# Supplementary Note: Residue Changes in a Minibinder Against a UspA Domain-Containing Protein

## Sequences and binding site

The target was a UspA domain-containing protein from *Boothiomyces macroporosus*, and the sequence used may be one domain of it. The binder was a 74-residue minibinder.

Target sequence: MPSYEELVIGADENFTGKRTILLPVDISETAYKAVVWATKHVINPETDNVVLVHCREVLYPLINLLVGNSEYRNGMKAASKEDIAKFEAESKQLSHAVLARCSSALTKLGIHVKGVSIVGDARQTLIEYIQNHKPDLVVMASQGKSALRAAYIGSVSTYLIHHSTSAVAIIPRELLE

Starting binder sequence: MKKEKIFAQVASEENLESALEFYIDRYYGNKKLSDFKKLPPKEGMVKRYKLGNYKIDIFKYRDKYLLVFRGTED

Computed backbone of the complex, before any changes:
Amino acid sequence: MPSYEELVIGADENFTGKRTILLPVDISETAYKAVVWATKHVINPETDNVVLVHCREVLYPLINLLVGNSEYRNGMKAASKEDIAKFEAESKQLSHAVLARCSSALTKLGIHVKGVSIVGDARQTLIEYIQNHKPDLVVMASQGKSALRAAYIGSVSTYLIHHSTSAVAIIPRELLE
Amino acid sequence: MKKEKIFAQVASEENLESALEFYIDRYYGNKKLSDFKKLPPKEGMVKRYKLGNYKIDIFKYRDKYLLVFRGTED
């Protein structure tokens, strides 16, 4: 089951009766440029509502890699509950910042937007969100890093192509510069 | 002895470079990964970078990376 943390970043909007466009985002500039591209080529402010989704990784399980590591003493060797809470709060704040920046690009054009921050692996989490909420279209960039060929599709995009129950539009990275 | 400032974050393999650039700028201010020297990793690290007192230690578990950003006070 998906683990959701919904945030209302824009004004509360009634999404009933409109087409819902899902835009998965992350901290990359490419993801932001894909949002901007969608405002120009896909989204109609009069008929569409937008949901921005950011999947953030859970820090807690991996922090244990530092237990017993001789390079880490007071900081990470025996990370306190307070330290872990600090790192998780920072991760949450960064997720909110990503959503706020992307939503700003939408709201200044009069587009209705909701931001959703979800804890979990992006591949599984996005598919579960799509299955449960049934957006009309998902739009995202093809990848977040350079590839050997122009049509390379990243691991999240590939996963969505194989598993999504909603239509998925993939923006080739070269269209985003 | 002063307590070392440490921050930790997780990135996927696909986003590792983007995450490094983002967090270096956020935690160290106006620095780029290219400003750092690459060091031999130690004790379970897969990568290590250094710029003065700033150190970045990277650990891997499956397809995820733990990024540890180290430095002295502010």

An interface score from a structure prediction model underlies every effect reported here; the structures were computed too, and nothing was measured.

The modelled site combined greasy and charged surfaces. The target's Leu59, Leu62, Ile63, Leu65 and Leu66 formed a hydrophobic patch, bordered by Glu57 on one side and by Glu71 and Tyr72 on another. Asp121 and Arg123 lay near Glu57. Elsewhere, the target's Ile27 and Leu94 offered a second hydrophobic surface, with Glu90 close by.

In the starting design, the binder's first strand (Phe7 to Val10) ran from the target's Phe87 to Leu59, and its first helix (Ser18 to Tyr27) covered Ile27, Leu94 and Glu90. Its later strands lay over the leucine patch and Tyr72. Each trial below was compared with the best design so far, called the reference. Only mutations predicted to improve on it were carried forward.

## The loop facing Asp121 and Arg123

Trial 1 tested Asp63Arg. The binder's Asp63 sat in a loop, where it formed a salt bridge with the target's Arg123 but also lay near the like-charged Asp121. As long as Asp63Arg was included, the binder was predicted to underperform the reference, which therefore stayed as it was. The new arginine hydrogen-bonded to the target's Ser155 but now sat beside Arg123. Exchanging an attraction for a repulsion between positive charges is the likely reason.

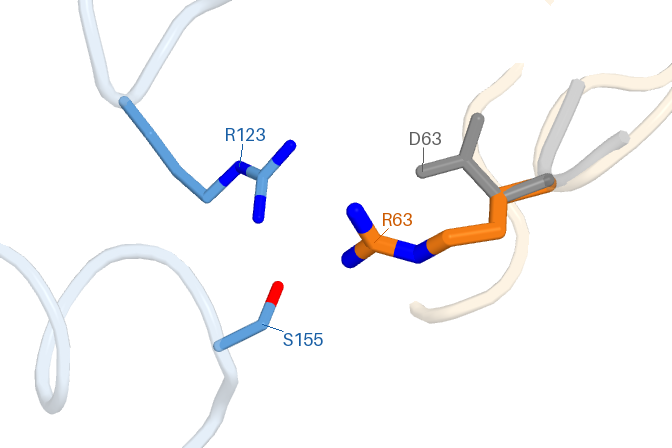
Close-up of Asp63Arg, with the old side chain in gray, the new one in orange, and the target's Arg123 and Ser155 in blue. Each close-up shows one of several predicted models, with close polar atoms joined by dashes; the text goes by what most predictions agree on, which may be fewer bonds.

## First strand, first helix and the Tyr72 edge

Trial 2 combined Val10Asp + Tyr23Lys. Val10, on the binder's first strand, nestled against the target's Glu57, Leu59 and Leu62, while Tyr23, on the first helix, lay against Leu94. Against the target, the Val10Asp + Tyr23Lys variant was predicted to perform far worse than the reference, and neither mutation was kept. The model could not place this variant reliably, so its new contacts are unknown. An acidic side chain suits neither the leucines nor neighboring Glu57, which may have contributed, although the two mutations were not separated.

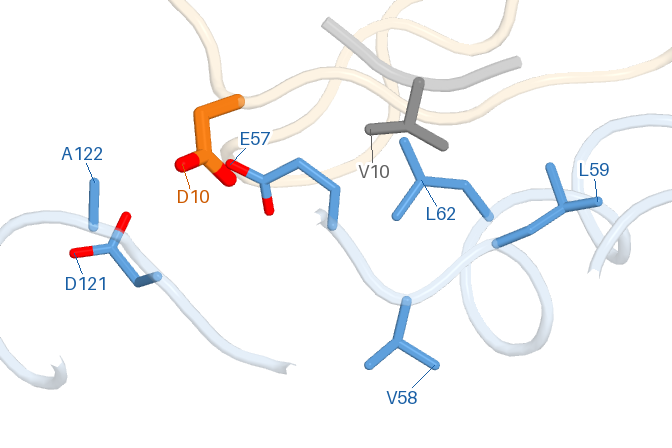
Close-up of Val10Asp, with the variant laid onto the earlier design's pose, near the target's Glu57, Leu59 and Leu62.

Trial 3 combined Ser18Lys + Arg70Gln. Ser18, on the first helix, touched the target's Ser28. Arg70, on the fourth strand, made a salt bridge with Glu71, hydrogen-bonded to that residue's backbone and lay against Tyr72. Should Ser18Lys + Arg70Gln be adopted, the target was expected to be held more weakly, so the reference stood. Lys18 made only slight contact with Ile27. Gln70 kept Tyr72 and gained a hydrogen bond to it, but lost Glu71, and the binder's Arg48 also lost its salt bridge with Glu71. The contacts do not show which mutation mattered more.

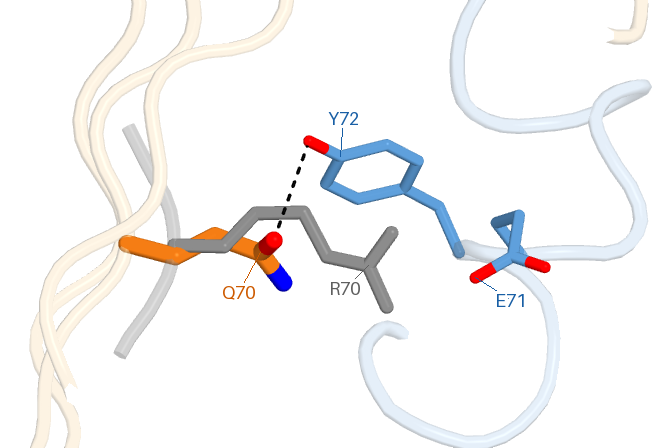
Close-up of Arg70Gln beside the target's Glu71 and Tyr72.

Trial 4 combined Glu14Gln + Phe59Tyr. Glu14, in a loop of the binder, hydrogen-bonded to both the side chain and the backbone of the target's Ser155 and touched Gly154. Phe59, on the third strand, covered Leu66 and Tyr72. As long as Glu14Gln + Phe59Tyr was included, the binder was predicted to fall far short of the reference, and both mutations were dropped. No dependable placement emerged, so there were no new contacts to explain the result or to divide the blame.

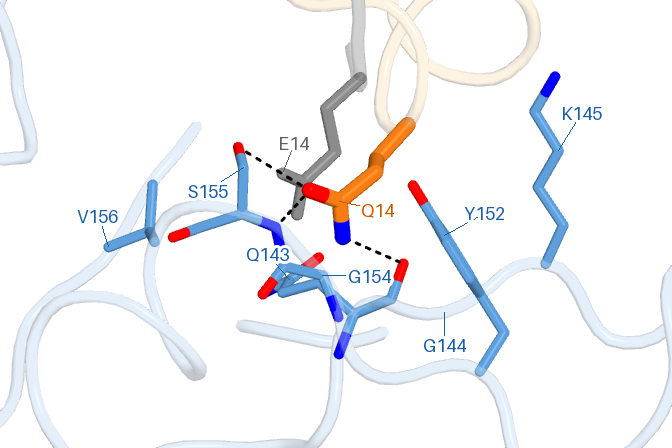
Close-up of Glu14Gln near the target's Gly154 and Ser155.

## The helix over Ile27 and the strand over Leu65

Trial 5 combined Ser18Ala + Ala19Thr, neighbors on the first helix. Ser18 touched the target's Ser28, and Ala19 only grazed Ile27. Against the target, the Ser18Ala + Ala19Thr variant was predicted to perform better than the reference, and both mutations were carried forward. Ala18 now rested on Ile27, while Thr19 made light contact with Ile27 and Leu94. The binder's Gln9 also gained a hydrogen bond to the backbone of Phe87, although Arg48 lost its salt bridge with Glu71. A less polar residue at position 18 may suit Ile27 better, but the pair was not split.

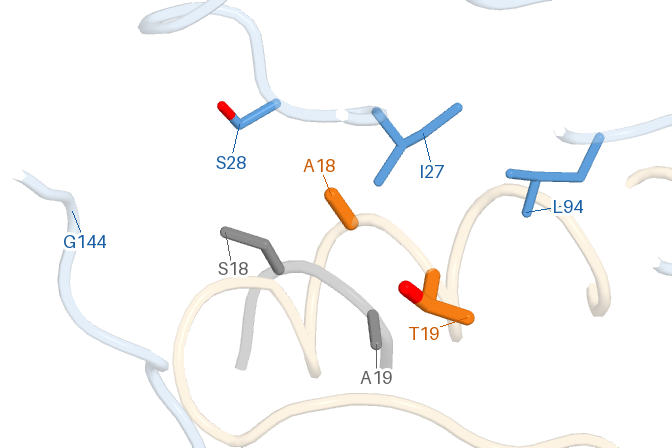
Close-up of Ser18Ala + Ala19Thr near the target's Ile27, Ser28 and Leu94.

Trial 6 tested Tyr61Lys. Tyr61, on the binder's third strand, lay at the margin of the leucine patch, with faint contact to the target's Leu62 and Leu65. Should Tyr61Lys be adopted, the target was expected to be held more tightly, and the mutation joined the reference. Lys61 itself kept only a light touch on Leu65. Contacts shifted around Glu90, where the binder's Tyr27 gained a hydrogen bond and Arg26 lost a salt bridge. The benefit belongs to this single mutation, but the contacts do not explain it.

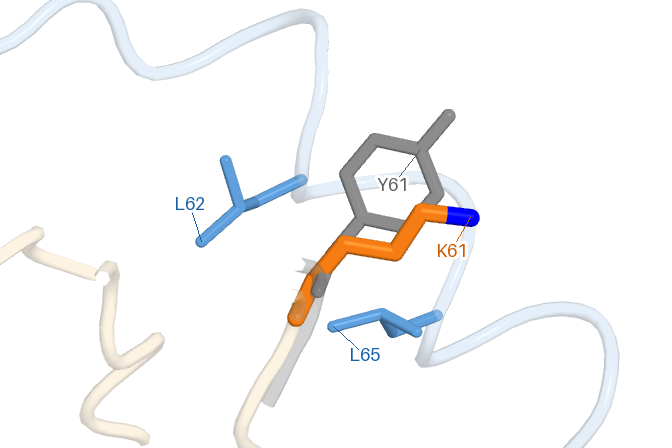
Close-up of Tyr61Lys near the target's Leu62 and Leu65.

Trial 7 combined Phe22Tyr + Tyr27Lys on the first helix. Phe22 sat against the target's Ile27 and Leu94, and Tyr27 lay against Glu90 with a hydrogen bond to it. As long as Phe22Tyr + Tyr27Lys was included, the binder was predicted to outbind the reference, so both entered it. Tyr22 kept its predecessor's two neighbors, Lys27 formed a salt bridge with Glu90, and the binder's Tyr23 gained a hydrogen bond to Glu90's backbone. A positive charge facing an acidic residue is a plausible source of the gain, though the share due to Tyr22 was not isolated.

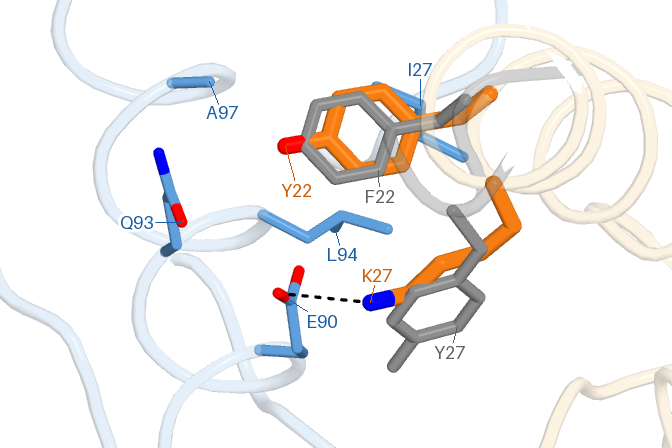
Close-up of Phe22Tyr + Tyr27Lys near the target's Ile27, Glu90 and Leu94.

## From the helix at Glu90 to the loops at Glu71 and Tyr72

Trial 8 combined Tyr23Ile + Lys42Leu. Tyr23 hydrogen-bonded to the backbone of the target's Glu90 and lay against Leu94, while Lys42, in a loop, made a salt bridge with Glu71. Against the target, the Tyr23Ile + Lys42Leu variant was predicted to perform far worse than the reference, which was retained. Ile23 only brushed Leu94, Leu42 only brushed Tyr72, and the binder settled in a different position. Both replacements removed polar or charged groups that had met partners, a likely but undivided cause.

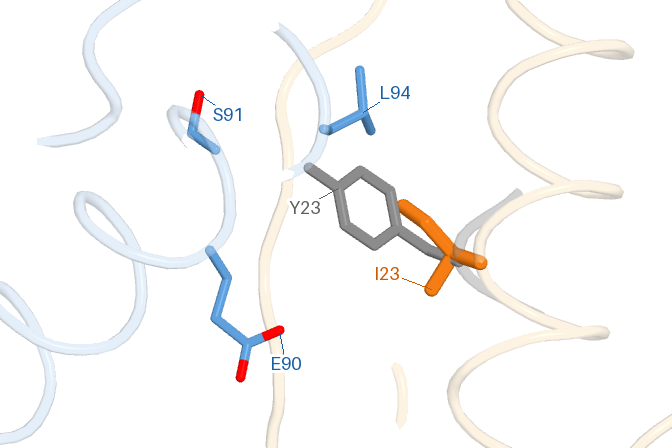
Close-up of Tyr23Ile near the target's Glu90, Ser91 and Leu94.

Trial 9 tested Ile6Trp. Ile6, in the loop before the binder's first strand, rested on the target's Tyr72. Should Ile6Trp be adopted, the target was expected to be held about equally tightly, and the reference kept its isoleucine. Trp6 reached a broader surface that included Ile63, Leu66, Met76 and Phe87, and its backbone hydrogen-bonded to Lys86. The contacts do not explain why this wider reach brought no predicted gain.

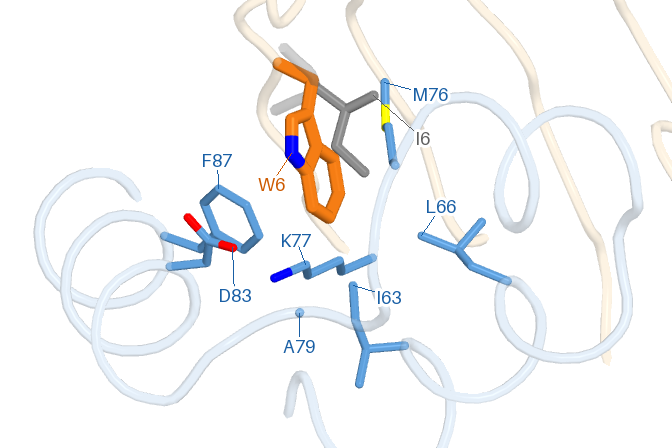
Close-up of Ile6Trp near the target's Ile63, Leu66, Met76 and Phe87.

Trial 10 combined Met45Ile + Phe59Ser. Met45, in a loop, lay against the target's Tyr72, and Phe59 covered Leu65, Leu66, Asn69 and Tyr72. As long as Met45Ile + Phe59Ser was included, the binder was predicted to track the reference closely, and neither mutation was carried forward. Ile45 made slight contact with Glu71, and Ser59 had no lasting contact with the target. Such a loss of hydrophobic contact might be expected to cost something, and the contacts do not show why it did not.

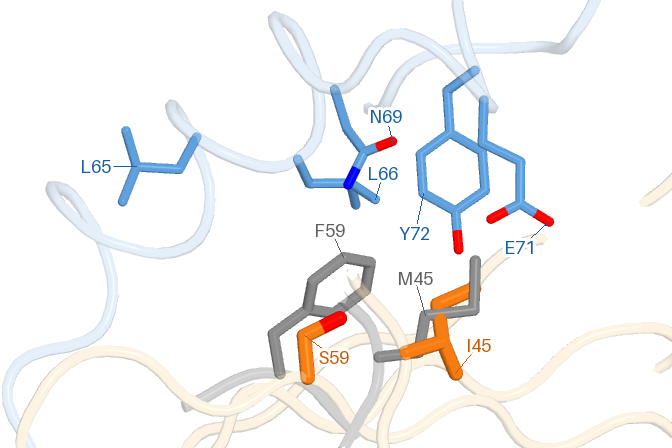
Close-up of Met45Ile + Phe59Ser near the target's Leu65, Leu66, Glu71 and Tyr72.

## The first strand and helix revisited

Trial 11 combined Gln9Pro + Val10Gly. Gln9 hydrogen-bonded to the backbone of the target's Phe87 and touched Ser91, while Val10 filled the space by Glu57, Leu59 and Leu62. Against the target, the Gln9Pro + Val10Gly variant was predicted to perform far worse than the reference, which did not change. Pro9 still touched Phe87 and Ser91 but lost the hydrogen bond, and Gly10 made only marginal contact with Glu57 and Leu59. Glycine has no side chain to offer the leucines, which probably contributed alongside the loss at position 9.

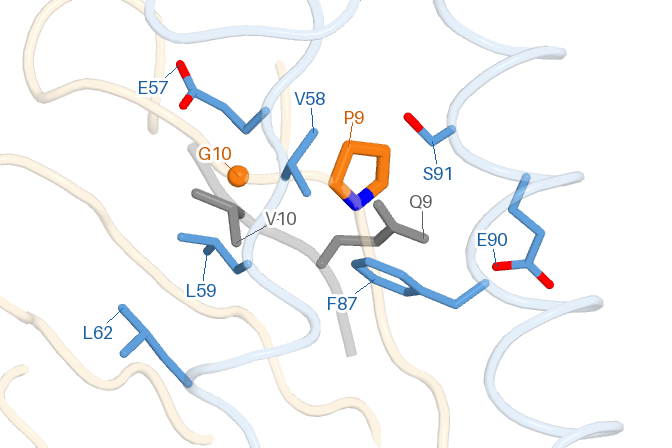
Close-up of Gln9Pro + Val10Gly near the target's Leu59, Leu62, Phe87 and Ser91.

Trial 12 tested Tyr22Leu. Tyr22 lay against the target's Ile27 and Leu94. Should Tyr22Leu be adopted, the target was expected to be held far more weakly, so the tyrosine stayed. Leu22 kept both neighbors, but the binder's Tyr23 lost its hydrogen bond to the backbone of Glu90, and contacts from Gln9 and Ala18 also disappeared. Leucine lacks an aromatic ring, which may matter here, although the contacts at position 22 itself do not account for so large a drop.

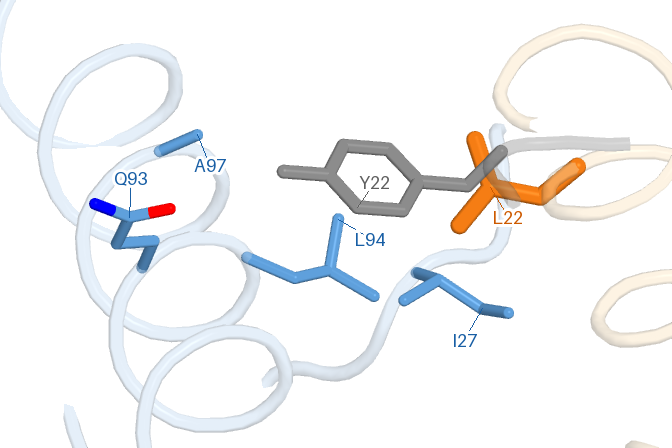
Close-up of Tyr22Leu near the target's Ile27 and Leu94.

Trial 13 combined Tyr23Pro + Phe59Leu. Tyr23 hydrogen-bonded to the backbone of the target's Glu90 and lay against Leu94, and Phe59 spanned Leu65, Leu66, Asn69 and Tyr72. As long as Tyr23Pro + Phe59Leu was included, the binder was predicted to underperform the reference by a wide margin, and both were rejected. Pro23 lost contact with the target, and Leu59 kept only Leu65. Proline has neither the ring nor the hydroxyl of tyrosine, a probable part of the cost.

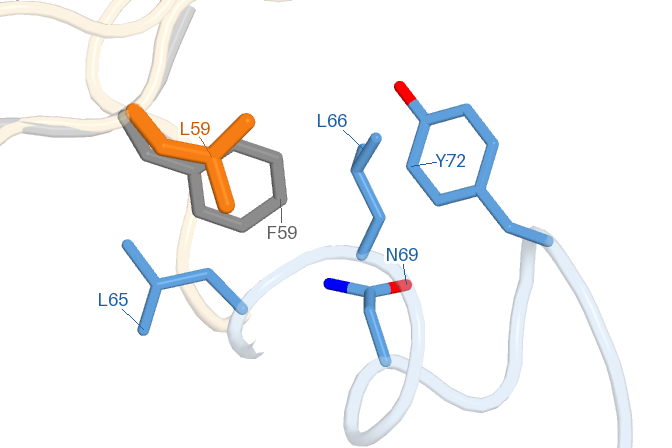
Close-up of Phe59Leu near the target's Leu65, Leu66, Asn69 and Tyr72.

Trial 14 combined Thr19Phe + Tyr23Trp. Thr19 grazed the target's Ile27, while Tyr23 made its hydrogen bond to Glu90's backbone and lay against Leu94. Against the target, the Thr19Phe + Tyr23Trp variant was predicted to perform worse than the reference, which remained in place. Phe19 gained firmer contact with Ile27 and Leu94, and Trp23 covered Glu90 and Leu94. However, the hydrogen bond from position 23 was gone, as was Arg26's salt bridge with Glu90. Lost polar pairing may have outweighed the added aromatic surface.

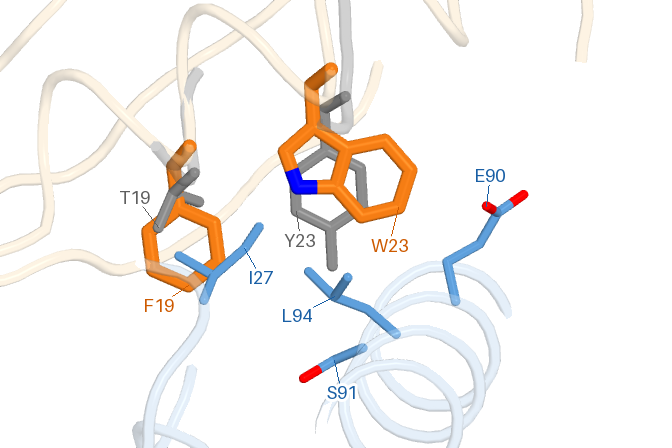
Close-up of Thr19Phe + Tyr23Trp near the target's Ile27, Glu90 and Leu94.

## The later strands and the charged edges

Trial 15 combined Lys60Gly + Lys64Gln. Lys60, on the third strand, barely met the target's Leu65. Lys64, on the fourth, made salt bridges with Glu57 and Asp121 and lay against Leu62, despite the nearby positive charge of Arg123. Should Lys60Gly + Lys64Gln be adopted, the target was expected to be held far more weakly, and the reference kept both lysines. Gly60 changed little locally. Gln64 kept Leu62 and hydrogen-bonded to Glu57, but being neutral, it could not replace the salt bridges, the likelier source of the loss.

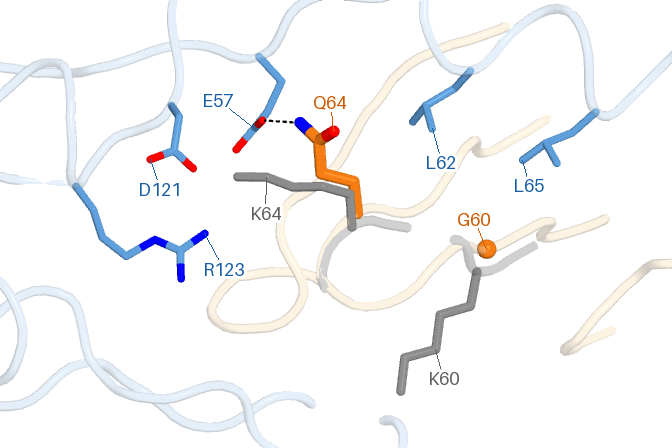
Close-up of Lys60Gly + Lys64Gln near the target's Glu57, Leu62, Leu65 and Asp121.

Trial 16 combined Thr19Leu + Glu43Thr. Thr19 grazed the target's Ile27. Glu43, in a loop, hydrogen-bonded to Ser70, and its backbone did the same with Asn69. As long as Thr19Leu + Glu43Thr was included, the binder was predicted to underperform the reference, so neither was adopted. Leu19 sat more firmly on Ile27, while Thr43 kept the backbone bond to Asn69 but lost Ser70. The shorter, uncharged threonine may explain part of the decline, though the pair was not separated.

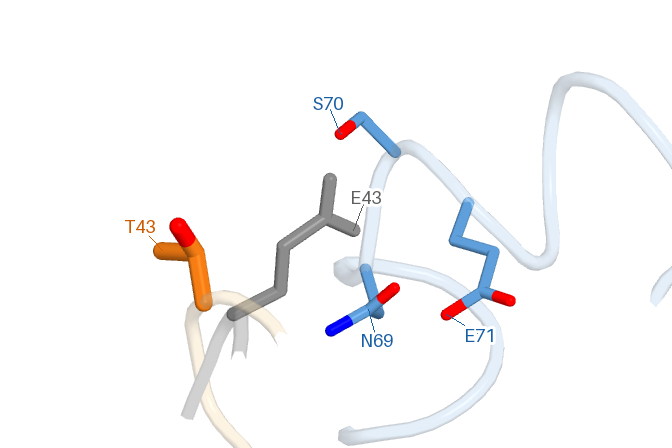
Close-up of Glu43Thr near the target's Asn69 and Ser70.

Trial 17 combined Phe7His + Arg70Met. Phe7, on the first strand, lay against the target's Phe87 and Glu90, and Arg70 made a salt bridge with Glu71 while resting on Tyr72. Against the target, the Phe7His + Arg70Met variant was predicted to perform on par with the reference, which was left unchanged. His7 kept Glu90 but not Phe87, and Met70 kept Tyr72 but not Glu71. The binder's Arg48 gained a salt bridge with Glu71 as Lys42 lost one, which may have helped to offset the missing charge at position 70.

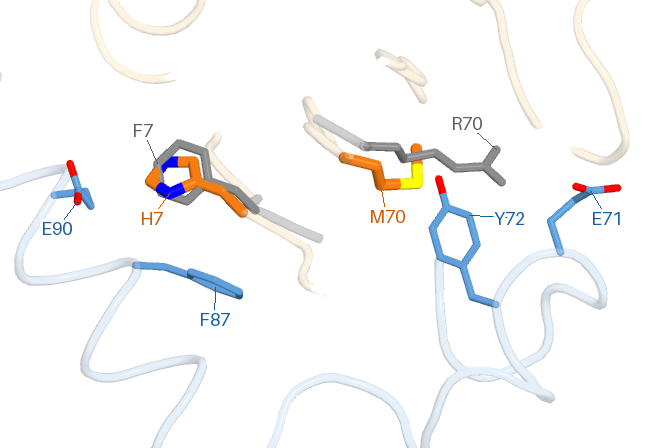
Close-up of Phe7His + Arg70Met near the target's Glu71, Tyr72, Phe87 and Glu90.

## The final design

The overall best was the reference reached in trial 7: the starting design with Ser18Ala + Ala19Thr + Phe22Tyr + Tyr27Lys + Tyr61Lys. It was predicted to be far better than the start, with a confidently modelled interface.

Final binder sequence: MKKEKIFAQVASEENLEATLEYYIDRKYGNKKLSDFKKLPPKEGMVKRYKLGNYKIDIFKKRDKYLLVFRGTED

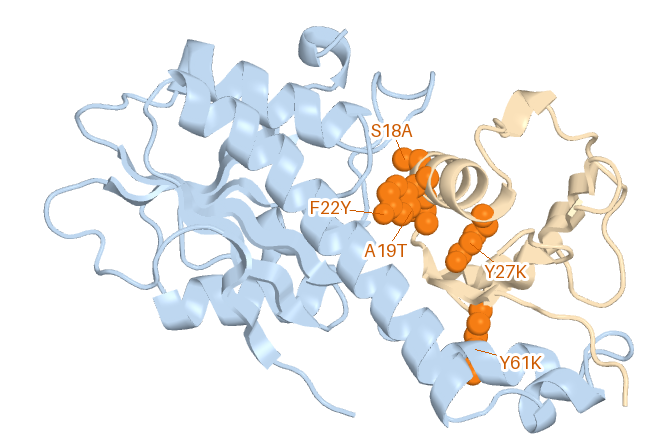
The whole final complex, with the target in pale blue, the binder in pale orange, and the side chains that differ from the start shown as orange spheres.

## What this target wants from a binder

The predictions favored a compact hydrophobic side chain at position 10, against the target's Leu59 and Leu62. Aspartate and glycine there both appeared in strongly weakened pairs. On the first helix, they favored tyrosine at position 22, where leucine alone was costly, and at position 23, where lysine, isoleucine, proline and tryptophan all appeared in weakened pairs. Small alanine at position 18 belonged to a favorable pair. Larger hydrophobic residues at position 19 brought more contact but no predicted benefit in the pairs tested.

Charge placement mattered as well. Lysine at position 27 suited the target's Glu90, within an improved pair, and aspartate at position 63 suited Arg123, where arginine alone was unfavorable. Lysine at position 64, facing Glu57 and Asp121, was probably worth keeping, as were Glu14 near Ser155 and Gln9 near Phe87, though each was tested only alongside another mutation. Lysine at position 61 helped on its own, for reasons the contacts left open.

Some positions looked more forgiving. Tryptophan at position 6 was neutral, as were the pairs containing serine at position 59 and methionine at position 70, so a broad contact area was not by itself a guide to predicted strength. Overall, the predictions advise against acidic residues facing the leucine patch, positive charge beside Arg123, and the loss of the helix's tyrosines.